# Side-chain changes in a nanobody modelled against a Micrococcales transferase

The starting design is a 116-residue nanobody (VHH) set against a Micrococcales transferase, possibly a single domain of it. The binding effects described here come from predictions on computed structures, and none is measured. Numbering is sequential along each chain rather than by an antibody scheme.

Target: MPQRRRGKVEFENERGELVRYLEHENGGGFVSPQAHVPADAVVARGAFVEAGAVMAPGSRLGVGSWLDSGAVLGVGAEVRGSVHVGPGVRVGDGARIGSRVKIGANAVIAAGVRIPDDERIDDGARVDQESFTTAA

Starting nanobody: QVQLQESGGGLVQPGGSLRLSCAASGDIFRLALMGWYRQSPGKQRELVATIAFNNRTFHVYSVKGRFTISRENAKNAWYLQMNSLKPEDTGVYYCHAFSEDTGNSWGQGTQVTVSS

Predicted structure:
């Protein structure tokens, strides 16, 4: 069956440049034509996936979140709302990123790590579960 | 719930300017999205501009170079500066906010009419 429509949206960004996105069917967010986002990945309303960014199968980008240039979400990784995933960041498979988190450029988040809401992760940081472990 | 109140609409000639204001009842620092939508006669409500929690701004192409969204956290408000207005900009303008905690919030709308 032919598709009834393709969602193409053109914006003027903060630098005054014309930028183009495709509206992602699963969630309604905006995906650069130069990003790699499979159909089953969720890009929620108001979220942006920039050029060169990659979302692996089953990954989710929450409302208003920003997956910046070249950033990668691993298989099943989940990013909540209002998150900035900085340029070149690597988020491991199954990691869970809380709301309003800021992840600096080129940081590496290990697989399965849970980052609490409101955390700030420095540029280049390497984050594992011990970074947020409560004393046992 | 965040309550929103628009102001600044009115009647203006083509080429004129208006500045819309959205006053919020609470701290806007926690909002994920803040924006402006418009509804032209006979059409569905459409996004005009949005400003994200991190001050990134996006304007639909049809208003490129003419409209500017901005915000003032200290005043719990955001704005739409509308320059070089055209008759096709006529419609009801709604401010919009989204928070994961409270969901969507909409103002009542303010009429903008661009006519000779």
């Amino acid at each position: 069956m032919p598709q009834r429509r393709r969602g193409k949206v053109e914006f003027e960004n903060e630098r005054g440049e014309l930028v183009r996105y495709l509206e992602h069917e699963n969630g309604g967010g905006f995906v650069s034509p130069q990003a790699h986002v499979p159909a089953d990945a969720v890009v929620a309303r108001g979220a942006f996936v920039e050029a060169g960014a990659v979302m692996a199968p089953g990954s989710r980008l929450g409302v208003g979140s920003w997956l910046d240039s070249g950033a990668v979400l691993g298989v099943g990784a989940e990013v909540r709302g209002s998150v900035h995933v900085g340029p070149g960041v690597r988020v491991g498979d199954g990691a869970r990123i809380g709301s309003r988190v800021k992840i600096g450029a080129n940081a590496v988040i290990a697989a399965g790590v849970r980052i609490p809401d409101d955390e700030r992760i420095d540029d280049g940081a390497r984050v594992d579960q011990e970074s947020f472990t409560t004393a046992a | 719930q965040v309550q929103l109140q628009e102001s600044g609409g009115g009647l203006v000639q083509p080429g004129g300017s208006l500045r819309l204001s959205c006053a919020a009842s609470g701290d806007i620092f926690r909002l994920a999205l803040m924006g402006w939508y418009r509804q032209s006669p006979g059409k569905q409500r459409e996004l005009v501009a949005t400003i994200a929690f991190n001050n990134r701004t996006f304007h639909v192409y049809s208003v490129k170079g003419r409209f500017t969204i901005s915000r003032e956290n200290a005043k719990n408000a955001w704005y739409l500066q509308m320059n070089s207005l055209k008759p096709e900009d006529t419609g009801v303008y709604y401010c919009h906010a989204f928070s994961e905690d409270t969901g969507n919030s909409w103002g009542q709308g303010t009429q903008v009419t661009v006519s000779s």

The nanobody's CDR2 and adjoining framework lie along the target's E10–E12 strand, joined by backbone hydrogen bonds from binder H59 and Y61. CDR1 and CDR3 reach target loops around R45, V63 and G81. Each design below is made from, and compared with, the incumbent, meaning the best design so far.

## 1. R56K and E100F

Binder R56 (CDR2) forms salt bridges with target E14 and E50 and rests against W66. Binder E100 (CDR3) pairs with target R80 and hydrogen-bonds to G81 and S99. The double mutant is disfavored by the calculation. It cannot be placed reliably on the target, so neither mutation can be singled out.

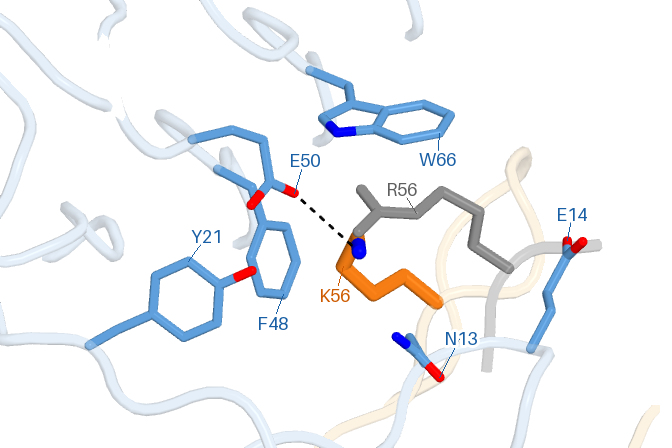
R56K near target E14, E50 and W66, with the old side chain gray, the new one orange and target residues blue. Throughout, dashed lines are the polar contacts of just the one model drawn; the text goes by what most predictions agree on, which may be fewer bonds.

## 2. L33V, F58G, H59D and E100R

Binder L33 (CDR1) touches target G46, V63 and G64. In CDR2, F58 covers target F11 and F48, and H59 pairs with the E12 backbone, while binder E100 bridges to target R80. Computed binding goes down, again without a dependable orientation. Lost nonpolar surface and a positive charge facing R80 are both plausible causes.

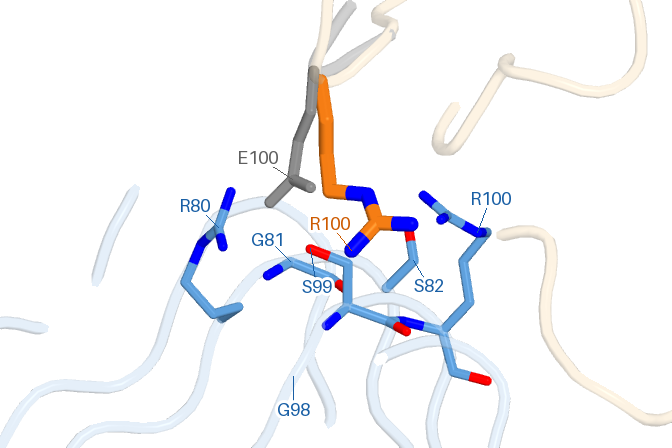
E100R, overlaid on the earlier design's pose, near target R80, G81 and R100.

## 3. A32S

Binder A32 (CDR1) only grazes target V63 and S82. Predicted binding is essentially unchanged, and the incumbent stays. Serine meets V63 and hydrogen-bonds to S82, a bond that may only repay the cost of shedding water.

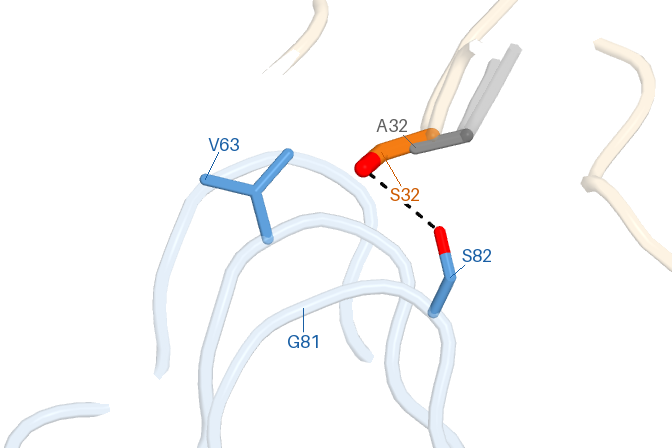
A32S beside target V63, G81 and S82.

## 4. R56E

This mutation reverses the binder charge paired with target E14 and E50. The design scores below the incumbent and finds no well-defined placement. Repulsion from the two glutamates is the likely reason.

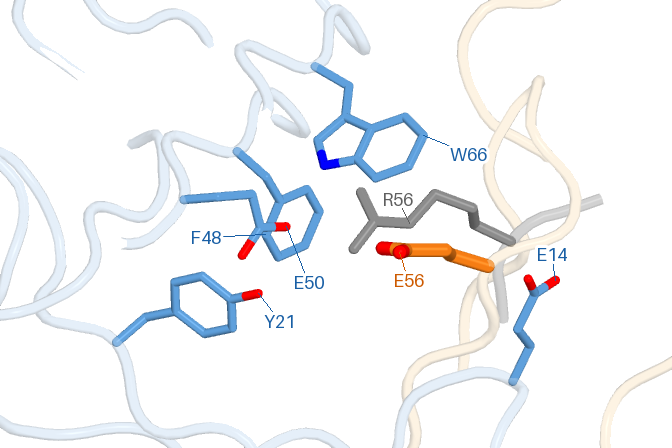
R56E near target E14, E50 and W66.

## 5. F58I

Binder F58 lies against the aromatic pair of target F11 and F48. Isoleucine is strongly favored by the calculation and is carried forward. It keeps both contacts, while binder R56 gains a hydrogen bond to target Y21 and contact with F48. The smaller side chain may leave its neighbour more room.

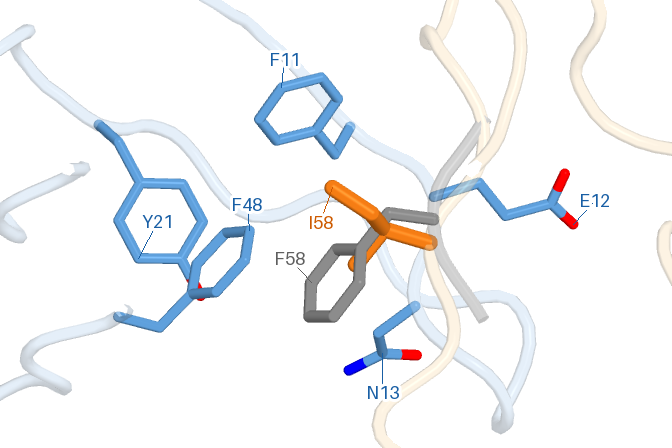
F58I near target F11, Y21 and F48.

## 6. R56T, T57A, I58V and H59S

In this CDR2 stretch, R56 engages target Y21, F48, E50 and W66, and T57 skims E12–E14. Binder I58 covers F11 and F48, and H59 bonds to the E12 backbone. The design comes out far behind in the prediction. Binder S59 preserves the backbone bond and A57 adds one to target E14, but T56 retains only W66 and V58 only F11. The shorter side chains probably leave this acidic, aromatic patch underfilled.

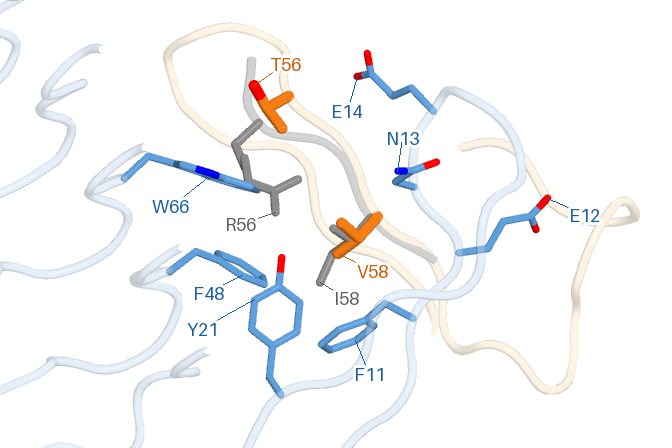
R56T and I58V near target F11, Y21, F48 and W66.

## 7. A52N

Binder A52 (CDR2) makes marginal contact with target G64. The mutation is expected to enhance affinity and joins the incumbent. Asparagine hydrogen-bonds to the G64 backbone, and binder N54 gains a bond to the target S82 backbone. A short amide seems well suited to these exposed main-chain groups.

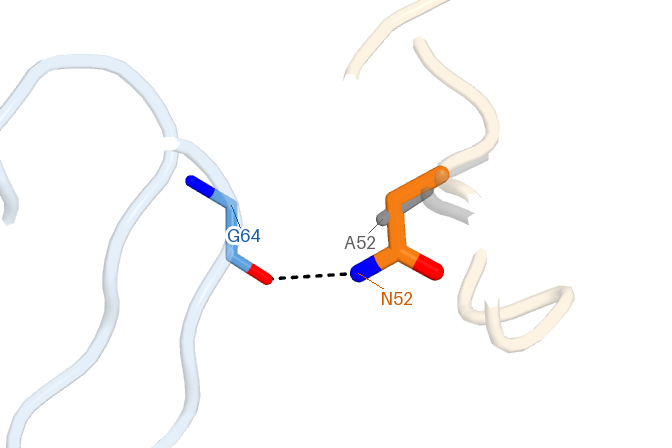
A52N beside target G64.

## 8. F98W

Binder F98 (CDR3) leans on target V63. Computed binding falls sharply. Tryptophan reaches no additional partner, and binder E100 loses its packing against target G81, suggesting that the larger ring displaces the loop.

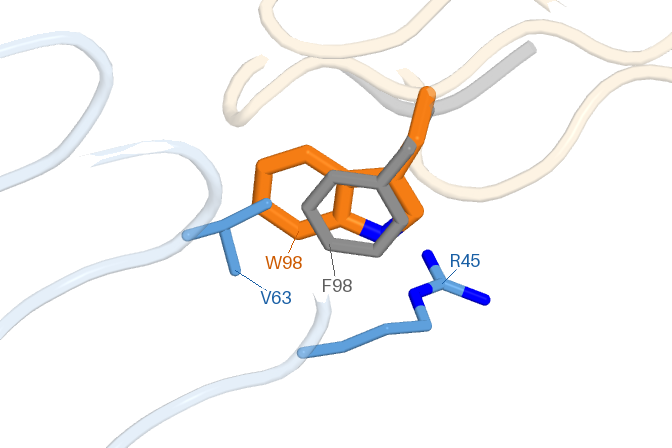
F98W near target R45 and V63.

## 9. F29S and N104Q

Binder F29 (CDR1) has no persistent target contact, while N104 (CDR3) hydrogen-bonds to target R45. The pair scores above the incumbent, and both mutations are kept. Q104 holds the same bond and S29 stays clear of the target, so the contacts do not explain the gain.

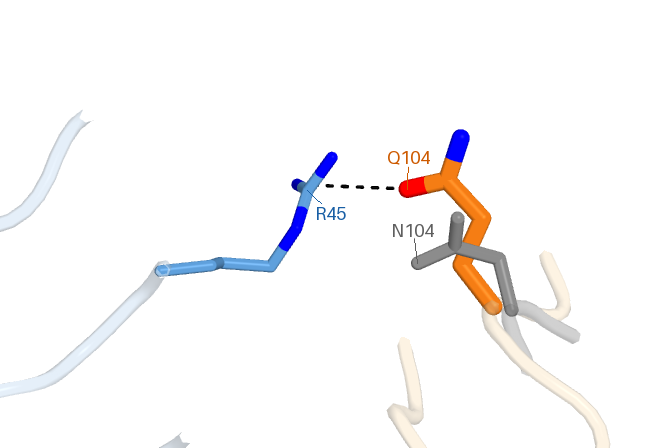
N104Q beside target R45.

## 10. A32M and E100D

Binder A32 now contacts target V63, and binder E100 hydrogen-bonds to target G81 and S99. This combination is strongly disfavored by the calculation. M32 meets target S82 and R100 instead of V63, and D100 trades its hydrogen bonds for a salt bridge to target R100. Binder L33 loses target R45 and V63, hinting at a shifted fit.

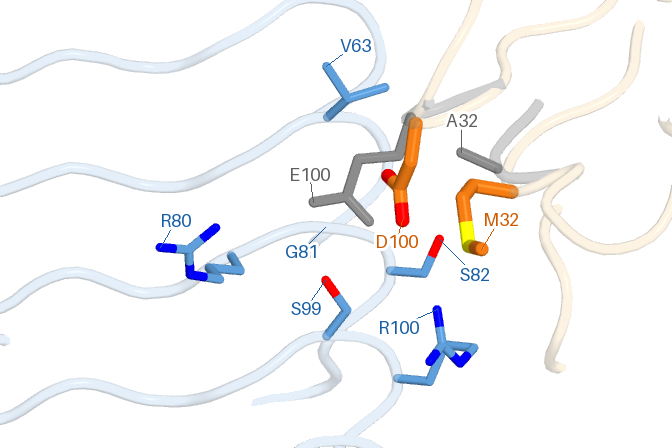
A32M and E100D near target V63, G81, S82 and R100.

## 11. A32M

Here the binder alanine against target V63 is replaced alone. The mutation is expected to reduce affinity greatly. Methionine again lies against target S82 and R100, while binder R30 loses its salt bridge to target D118 and binder R56 its bond to Y21. In this background, the longer side chain appears to unsettle other contacts, which could also account for design 10.

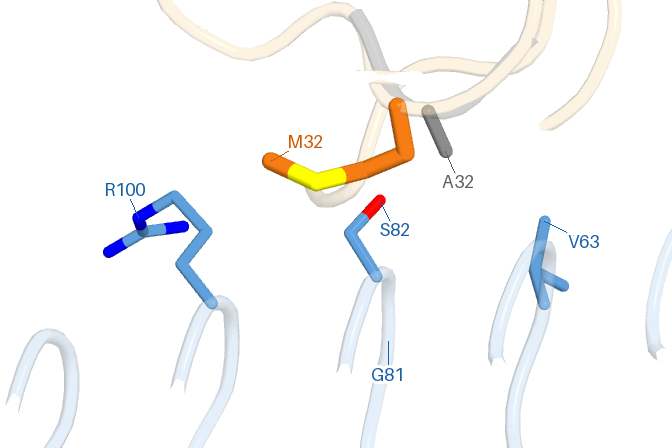
A32M near target V63, S82 and R100.

## 12. E100D and T102D

Binder E100 bonds to target G81 and S99, whereas T102 (CDR3) has no lasting partner. The design scores far below the incumbent. D100 touches G81 without either hydrogen bond, D102 finds no partner, and binder L33 and Q104 lose target R45. Shorter reach or crowded negative charge within CDR3 may be responsible.

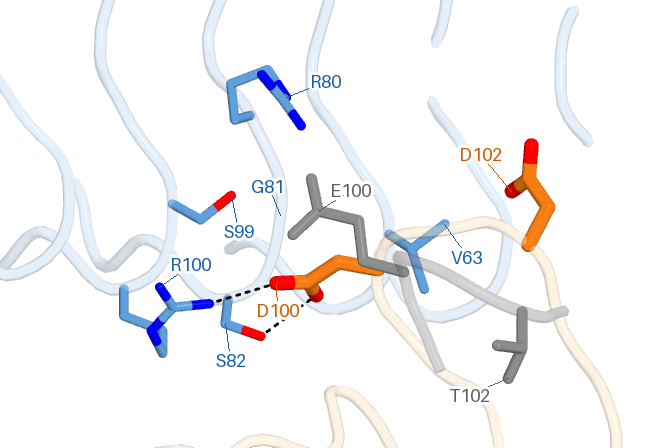
E100D and T102D near target R80, G81 and S99.

## 13. R30Y and F98D

Binder R30 (CDR1) pairs with target D118 but sits against the like-charged R100. Binder F98 touches target R45 and V63. The prediction is about level, and neither mutation is retained. Y30 lies against R100, and D98 bridges to R45 while keeping V63. These gains may be cancelled by losing the D118 salt bridge and binder N52's bond to G64.

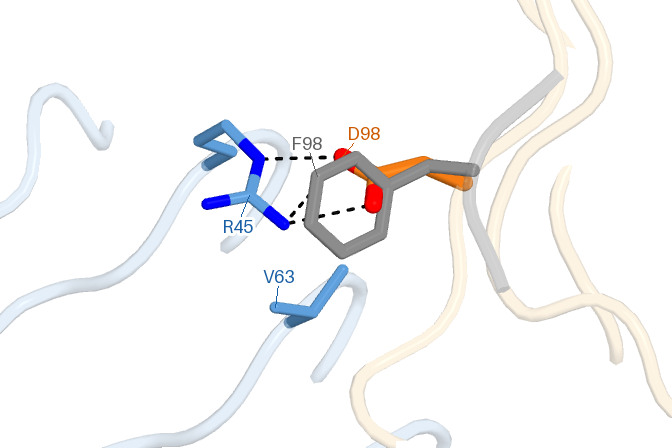
F98D near target R45 and V63.

## 14. F53A

Binder F53 (CDR2) rests on target S82 and R100. Alanine comes out behind in the prediction. It scarcely reaches S82 and loses R100, suggesting that the ring provides useful cover for the serine and the long arginine side chain.

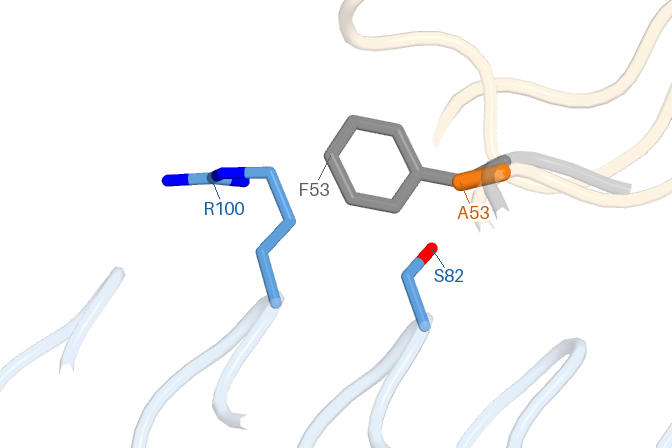
F53A near target S82 and R100.

## 15. A32M, I58R, F98V and E100D

In the incumbent, binder A32 touches target V63, I58 covers F11 and F48, F98 meets R45 and V63, and E100 bonds to G81 and S99. Computed binding goes up, and all four mutations are carried forward.

Binder R58 keeps both aromatic contacts, adds target N13, V19 and W66, bridges to E14 and E50, and hydrogen-bonds to Y21. Arginine plausibly suits this site because its stem lies along rings while its tip reaches acids. Binder M32 now spans target V63, G81, S82 and S99, V98 keeps its predecessor's partners, and D100 pairs with target R80. The smaller V98 may make room for methionine, but no mutation can be credited individually.

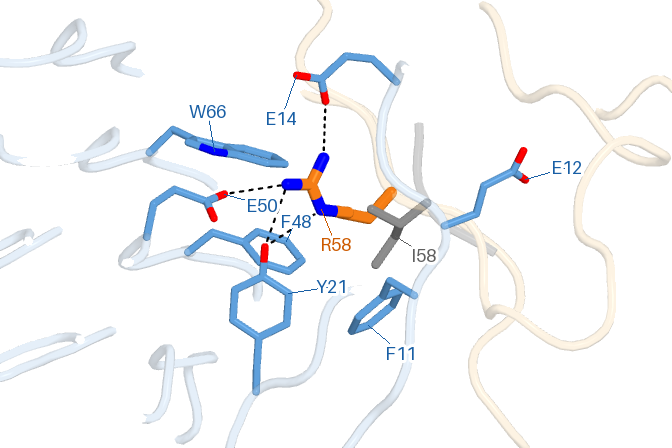
I58R among target F11, E14, Y21, F48, E50 and W66.

## 16. S99D

Binder S99 (CDR3) only brushes target V63. Aspartate is expected to reduce affinity substantially. It has no stable target contact, and binder L33, N52 and N54 lose contacts with target G64, S82 and H84, respectively. The effect is probably indirect, perhaps a change in loop shape beside binder D100.

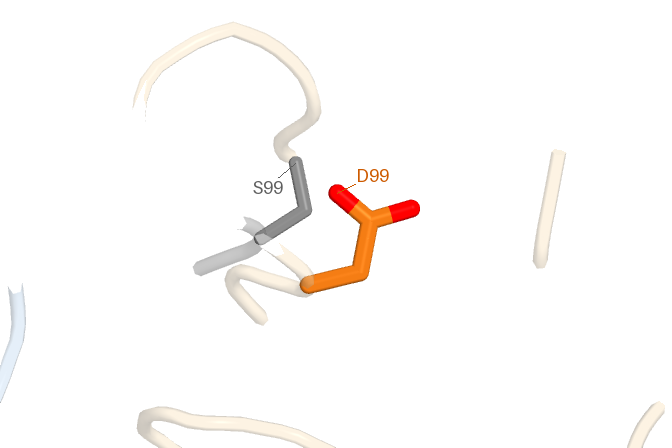
S99D, with no target residue close enough to be drawn.

## The best design and what the target prefers

Design 15 is the best overall and is predicted to bind far better than the start. It carries F29S, A32M, A52N, F58R, F98V, E100D and N104Q.

Final nanobody: QVQLQESGGGLVQPGGSLRLSCAASGDISRLMLMGWYRQSPGKQRELVATINFNNRTRHVYSVKGRFTISRENAKNAWYLQMNSLKPEDTGVYYCHAVSDDTGQSWGQGTQVTVSS

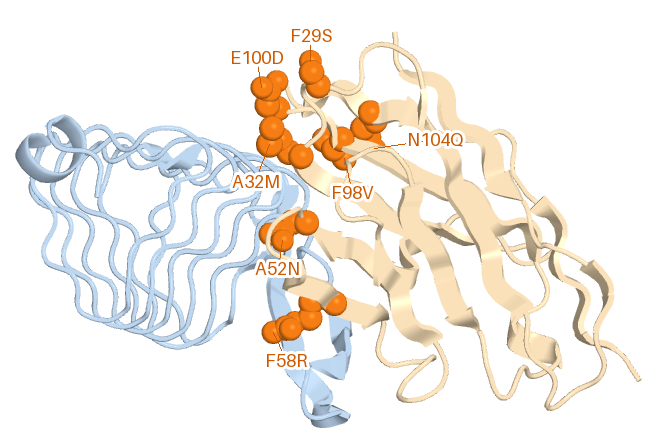
The whole final complex, with the target pale blue, the binder pale orange and side chains that differ from the start as orange spheres.

The predictions favor a binder that fills the aromatic patch of target F11, F48 and W66 and brings positive charge to E14 and E50. At binder position 58, isoleucine is preferred to phenylalanine, and arginine serves both needs in the final combination. There, binder R56 lies against target W66 and H84 and pairs with D68. Binder H59 and Y61 maintain the backbone pairing with the target's E10–E12 strand.

Across the target loops, the predictions favor asparagine at binder position 52 for the G64 backbone and phenylalanine over alanine at 53. The best design also has an acid at 100 facing target R80, and M32 and V98 against target V63. They argue against an acid at binder position 56 or 99, shortening 56 and 58 together, tryptophan at 98, and methionine at 32 without accompanying changes such as those of design 15.